The target is a DUF4911 domain-containing protein from Humidesulfovibrio.

Target sequence: MRSVRMYVRLPRAQVALFRFLLEACEGLALFTSLGSDADGREVLCLRCAPGAEAELRAFLSRARGECGAEMLGCGERCAAPARR

Starting nanobody binder, numbered sequentially along the chain: QVQLQESGGGLVQAGGSLRLSCAGSGRFSDDFIVAWFRQAPGKEREFVSSIIFVIGVQVYRDSVKGRFTIARDNAANAVYLQMNSLKPEDTAVYYCAAEDDDGNYKYWGQGTQVTVSS

Folding the sequences together gives this model.
């Protein structure tokens, strides 16, 4: 089974809050920090099961308001295009 | 499967520039993350920079930001690391690596030596 990959960027200081909120969604997704971009914002790769993609996108919409998480895009297996 | 080959290393004076190339023997998947790591003698291997192919985003170690630039050349099936304003502490063997689906870098080149003299 291949996972869906989504990429997000957020202020480094908000990564701990983002992790806490994601963990409250038991088993929705895992993430790995990839480091920071040229502007110093943290870049994360999230992985979820294909059946969880819609739920993960809903979580990311909420995290945008709560943590400043910005959706950058997703891998080839995503069903929906990344938002601006 | 892909095999990676680094080139472009050499000896350069501090303040100089080098361009490293990482060529793939097979086509890179658009799900790949391709990264450069480096290792100096007696030190642990460390991350330098990566490019996330599907979204075109570049990531950098803090100490190289503004000096190094990573870029993909899809036509050449290659990734480049342009290194400007080189410092003696940049001296290391530089490795190209690729990660595809499971979060681990599975594909590694053999390394290219970069030596920066003062």

Every structure and binding verdict here comes from computation rather than experiment.

## Variant 1

Q: The binder's CDR3 residue Asp101 forms a salt bridge with target Arg77. What consequence does Asp101Asn have for predicted binding, with the starting design as the reference?

A: Essentially none, so the reference stays. Asn101 hydrogen-bonds to target Arg5 instead, which may offset the lost bridge.

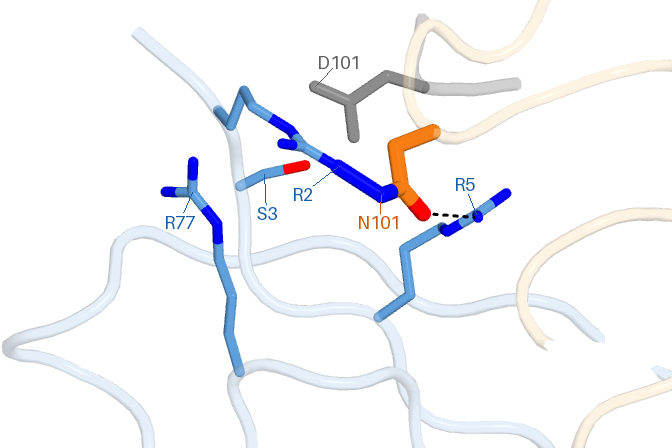
Asp101Asn near target Arg2, Arg5 and Arg77, with the old side chain gray, the new one orange and target residues blue. The close-ups each come from a single predicted structure, whose polar contacts are dashed; only those that persist from model to model count as bonds in the text.

## Variant 2

Q: In the binder's CDR1, Asp31 engages target Arg5, Glu76 and Arg77, and Ile33 rests against target Leu34. Its Glu99, in CDR3, bridges to target Arg5 and Arg47. Do Asp31Arg, Ile33Trp and Glu99Trp weaken or strengthen the predicted grip?

A: They weaken it greatly, leaving no reliable pose. Removing two acids and adding a positive charge near arginines is a plausible cause, as is tryptophan's bulk.

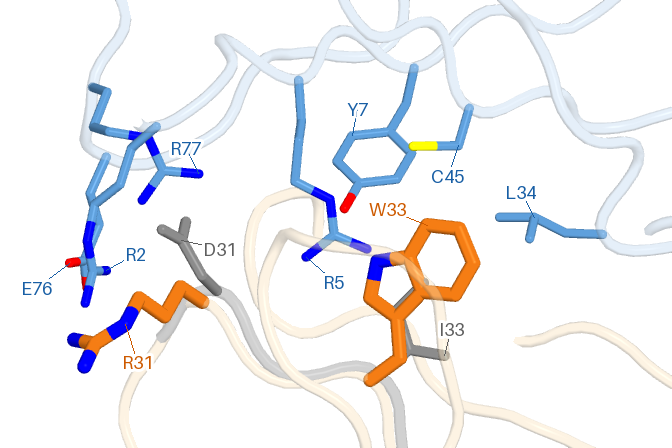
Asp31Arg and Ile33Trp laid onto the reference pose, near target Arg5, Leu34, Glu76 and Arg77.

## Variant 3

Q: Does Glu99Asp alone, shortening the binder's link to target Arg5 and Arg47, gain or lose predicted affinity?

A: Neither, and the reference stands. Asp99 makes no lasting contact, and binder Val54 leaves target Cys74. The salt bridges from position 99 appear dispensable, at least while the charge remains.

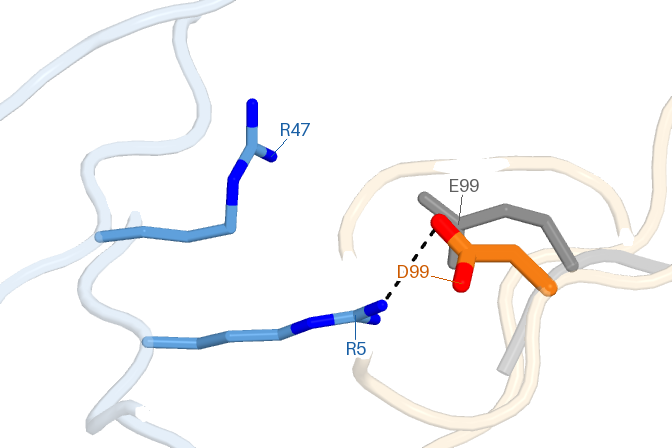
Glu99Asp with target Arg5 and Arg47.

## Variant 4

Q: The binder's Ser29 grazes target Glu76, while its Asp31 and Glu99 make the polar contacts above. Should I expect Ser29Asp, Asp31Leu and Glu99Asp to leave binding intact?

A: No, predicted binding worsens. The pose shifts, none of the new residues holds a contact, and binder Ile52, Val54 and Lys65 each lose an interaction. Since Glu99Asp alone is tolerated, suspicion falls on the CDR1 pair; leucine cannot reproduce aspartate's side-chain bonds.

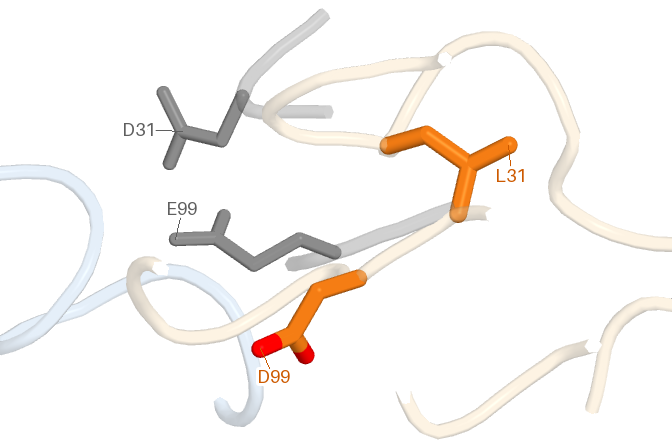
Asp31Leu and Glu99Asp, with the old binder laid onto the new pose and no target residue close enough to draw.

## Variant 5

Q: The binder's Ile52, in CDR2, sits against target Tyr7 and Leu34, and its Asp31 pairs with target Arg77. Do Asp31Gln and Ile52Trp give better predicted affinity than the reference?

A: No, far poorer, with no dependable binding geometry. Tryptophan may crowd this strand surface, and glutamine gives up the salt bridge; either could be responsible.

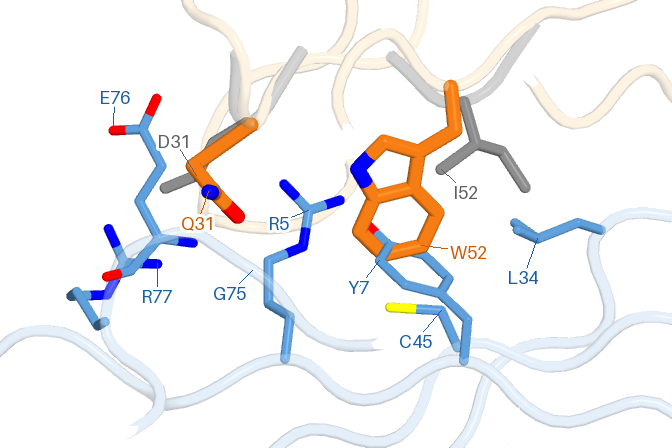
Asp31Gln and Ile52Trp laid onto the reference pose, near target Arg5, Tyr7, Leu34, Glu76 and Arg77.

## Variant 6

Q: The binder's Val59, in CDR2, covers target Gly35, Ser36 and Val43, and its Asp100 makes a backbone hydrogen bond to target Arg5. What do Val59Leu and Asp100Gln do to predicted binding?

A: It is about unchanged, so neither is kept. Leu59 spreads over target Leu34, Ser36, Asp37 and Val43. Gln100 disengages, however, and binder Asp31 and Glu99 each lose a bond, so gains and losses may cancel.

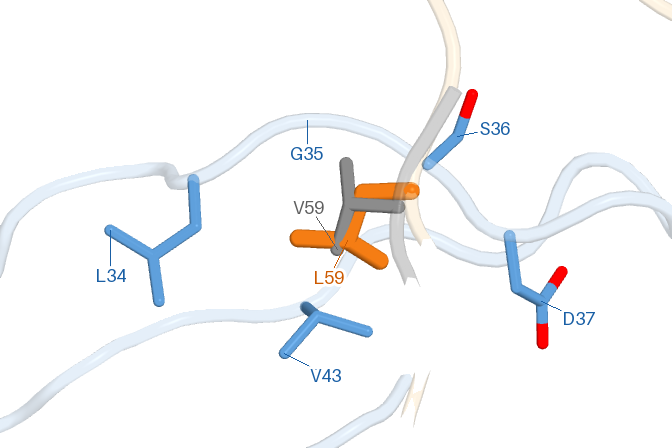
Val59Leu against target Leu34, Gly35, Ser36, Asp37 and Val43.

## Variant 7

Q: The binder's Asp30 hydrogen-bonds through its backbone to target Glu76, its Ile55 in CDR2 meets target Tyr7, Leu72 and Gly73, and its Asp101 pairs with target Arg77. Do Asp30Asn, Ile55Trp and Asp101Glu loosen or tighten the modelled grip?

A: They loosen it severely, and no credible pose emerges. Tryptophan is the most drastic change and may not fit, though its effect is not isolated.

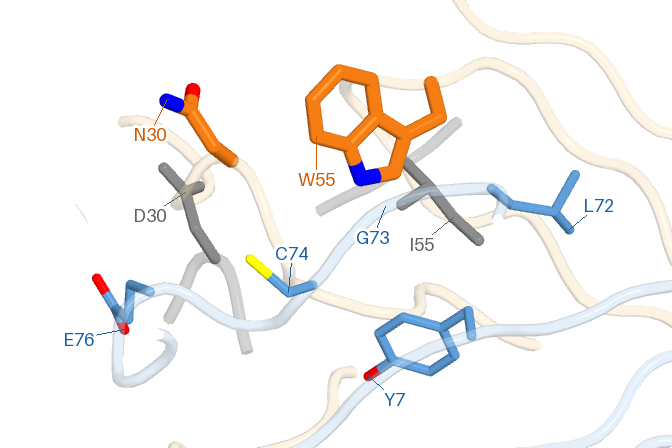
Ile55Trp and Asp30Asn with target Tyr7, Leu72, Gly73 and Glu76.

## Variant 8

Q: Does Ile55Val, which trims the binder side chain facing target Tyr7, Leu72 and Gly73, gain or lose predicted affinity?

A: It gains, and this variant becomes the reference. Val55 keeps the same partners, so the contacts alone do not explain the gain. A smaller branched side chain may simply sit more comfortably.

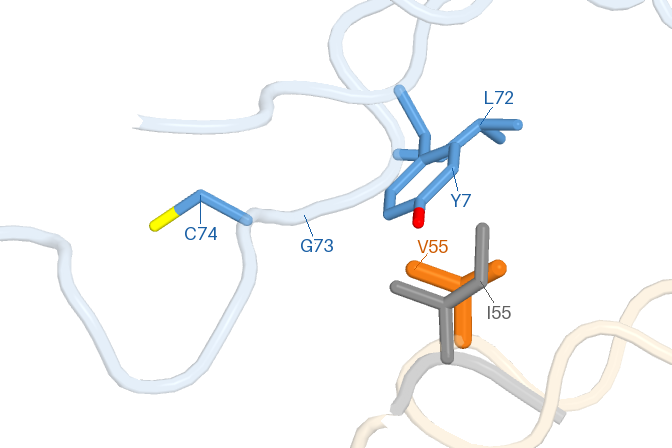
Ile55Val beside target Tyr7, Leu72, Gly73 and Cys74.

## Variant 9

Q: The binder's Val54, in CDR2, leans on target Tyr7 and Cys74, while its Lys106, in CDR3, has no regular partner. Should I expect Val54Ala and Lys106Glu to change binding?

A: No, predicted binding stays about level, and neither is adopted. Ala54 retains only target Tyr7, and Glu106 stays unengaged. Position 54 seems to need little bulk.

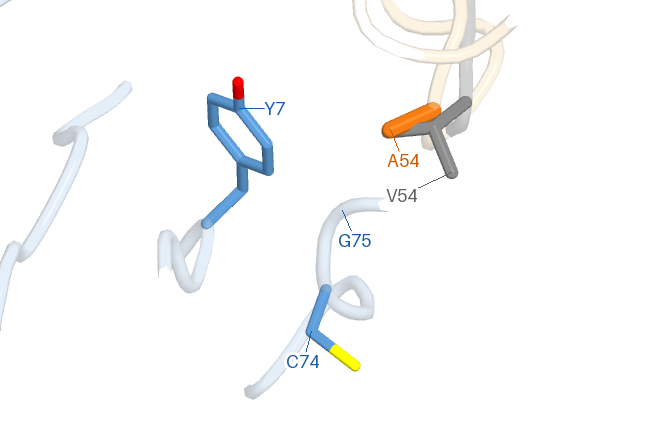
Val54Ala near target Tyr7, Cys74 and Gly75.

## Variant 10

Q: Unlike Val54, the binder's Gly56 (CDR2) and Asn104 (CDR3) make no sustained target contact. Do Val54Ala, Gly56Asp and Asn104Glu together improve predicted affinity?

A: Yes, and all three enter the reference. Ala54 only brushes target Tyr7, Cys74 and Gly75, neither acid finds a partner, and binder Val57 gains contact with target Val43. CDR2 may settle differently, or negative charge may suit this arginine-rich site, although the previous variant adds some without benefit.

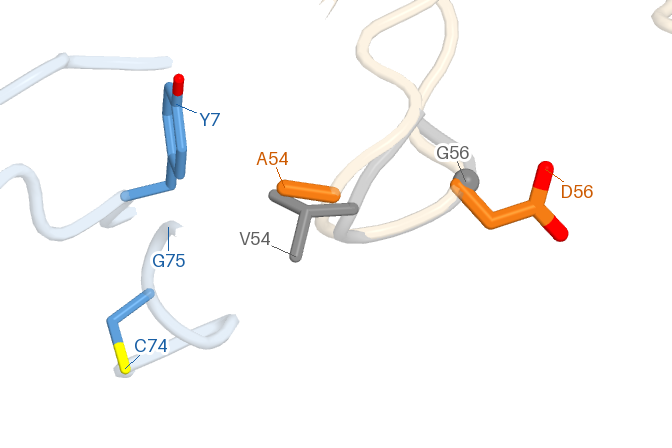
Val54Ala and Gly56Asp near target Tyr7, Cys74 and Gly75.

## Variant 11

Q: The binder's Ile52 and Val55 both touch target Tyr7, and its Asp101 bridges to target Arg77. How do Ile52Leu, Val55Ala and Asp101Ile affect predicted binding?

A: It becomes much weaker, without a trustworthy pose. Reshaping and shrinking the hydrophobic patch may spoil its fit, but a salt-bridging acid is removed too.

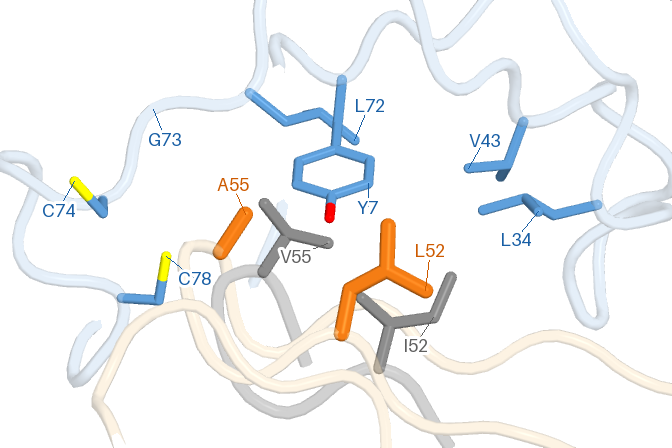
Val55Ala and Ile52Leu with target Tyr7, Leu34, Val43 and Leu72.

## Variant 12

Q: The binder's Val57, in CDR2, lies against target Val43 and Leu72. Its Asp100 and Asp102 skim target Arg5 and Arg47, respectively. Do Val57Phe, Asp100Glu and Asp102Glu weaken or strengthen the predicted grip?

A: They weaken it sharply. Phe57 additionally reaches target Arg9 and Asp37, Glu100 makes a backbone bond to target Arg5, and Glu102 remains marginal. Binder Asp30 regains target Glu76, while framework Tyr60 loses target Ala38. The added contacts do not explain the drop; the ring may disturb the neighbouring fit.

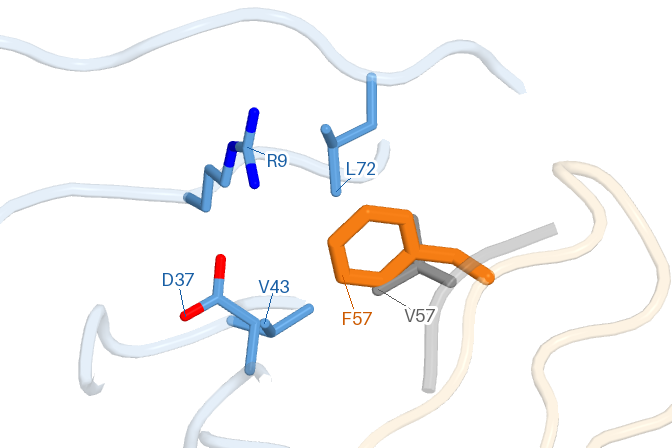
Val57Phe among target Arg9, Asp37, Val43 and Leu72.

## Variant 13

Q: Starting from the same hydrophobic contacts at binder Val57, salt bridge at Asp101 and faint touch at Asp102, does the Val57Lys, Asp101Asn and Asp102His variant gain or lose predicted affinity?

A: It loses heavily. Lys57 bridges to target Asp37, but leaves target Val43 and approaches the like-charged Arg9. Asn101 turns to target Arg5, and His102 hardly reaches target Arg47. Binder Tyr60 again loses target Ala38, hinting that long side chains at 57 are disruptive, although removing two acids may also hurt.

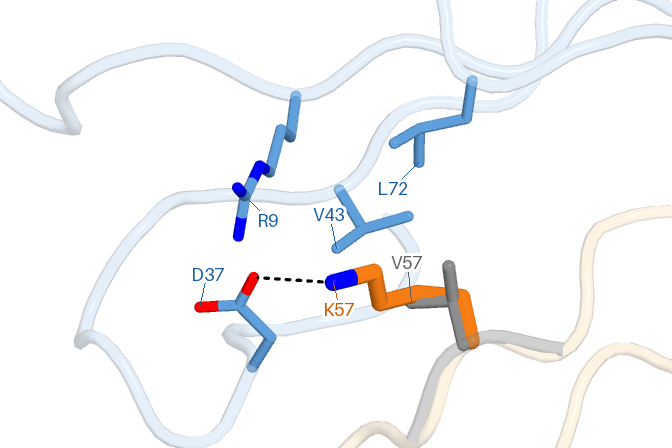
Val57Lys among target Arg9, Asp37, Val43 and Leu72.

## Variant 14

Q: In the current reference, binder Asp30 has no stable contact, and Val59 covers target Gly35, Ser36 and Val43. Should I expect Asp30Asn and Val59Ile to leave binding intact, or change it?

A: They change predicted binding for the better, making a new reference. Asn30 lies against target Glu76 and hydrogen-bonds to it through the backbone, plausibly helped by the loss of charge repulsion. Ile59 keeps valine's partners and may fill the space better. Either substitution could supply the gain.

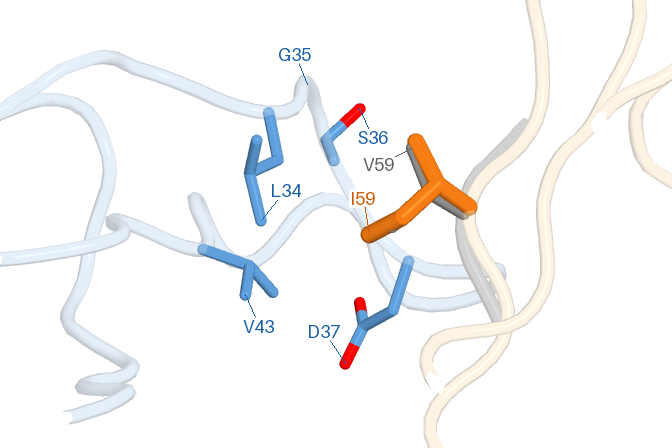
Val59Ile over target Gly35, Ser36 and Val43.

## Variant 15

Q: Does Asn30Phe, replacing that binder contact with target Glu76, give better predicted affinity than the reference?

A: No, poorer. Phe30 finds no partner. Binder Phe32 now meets target Arg5, but binder Asp31 loses its bond to the target Glu76 backbone and Ala54 leaves target Tyr7. A large nonpolar ring probably suits this polar loop badly.

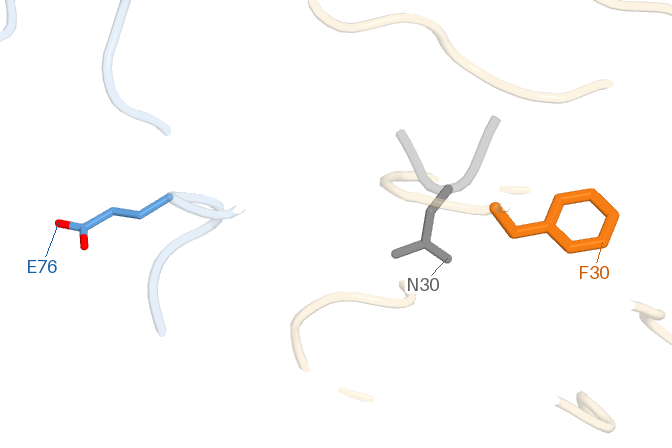
Asn30Phe with target Glu76.

## Variant 16

Q: The binder's Ile59 covers target Gly35, Ser36 and Val43, its Asp101 bridges to target Arg2 and Arg77, and its Gly103 just reaches target Arg47. What consequence do Ile59Thr, Asp101Ser and Gly103Asp have for predicted binding?

A: It weakens, so the reference stays. Thr59 adds a hydrogen bond to the target Leu34 backbone, and Asp103 bridges to target Arg47. However, Ser101 loses its bridges, and binder CDR1 loosens from target Glu76. These losses, or the greater polarity at 59, may outweigh the new bonds.

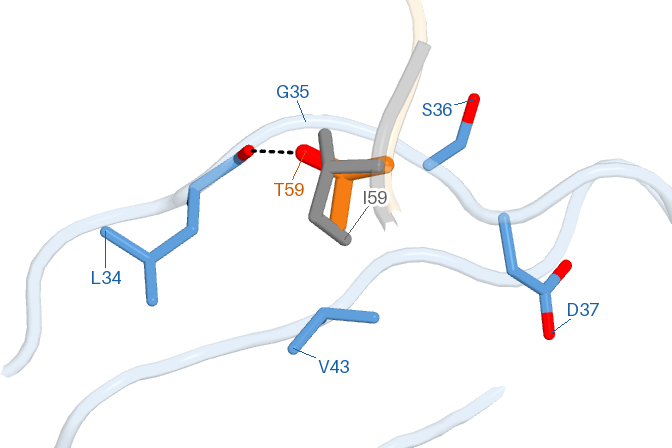
Ile59Thr beside target Leu34, Gly35, Ser36 and Val43.

## What the predictions favor

The best design is variant 14, carrying Asp30Asn, Val54Ala, Ile55Val, Gly56Asp, Val59Ile and Asn104Glu. It is predicted to bind far better than the starting design, with a confidently modelled interface.

Final sequence: QVQLQESGGGLVQAGGSLRLSCAGSGRFSNDFIVAWFRQAPGKEREFVSSIIFAVDVQIYRDSVKGRFTIARDNAANAVYLQMNSLKPEDTAVYYCAAEDDDGEYKYWGQGTQVTVSS

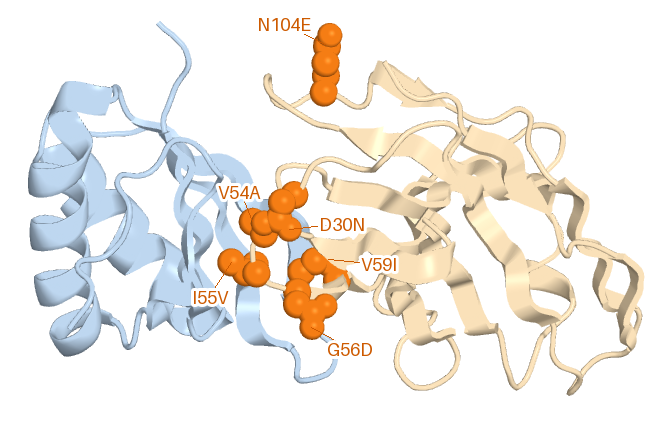
The final complex, with the target pale blue, the binder pale orange and side chains that differ from the start as orange spheres.

The predictions favor compact aliphatic side chains against the target's strands. Binder Ile33, Ile52, Ala54 and Val55 cover target Leu34, Tyr7, Leu72 and Gly73, with valine preferred to isoleucine at 55. Binder Ile59 covers target Gly35, Ser36 and Val43, while framework Tyr60 and Lys65 hydrogen-bond to the target's Ser36–Asp37 stretch.

Around the target's loops and arginines, they favor small polar or acidic residues. Binder Asn30 and Asp31 hold target Glu76, and binder Asp31, Glu99, Asp100 and Asp101 engage target Arg2, Arg5, Arg47 and Arg77. Salt bridges at 99 or 101 can be given up, whereas every variant replacing Asp31 fares worse, though always alongside other substitutions.

They disfavor phenylalanine at binder position 30. Less certainly, since these appear only in combinations, they disfavor tryptophan at 33, 52, 55 or 99, alanine at 55, and phenylalanine or lysine at 57. Extra contacts are not enough: the predicted gains come with modest changes that preserve the existing fit.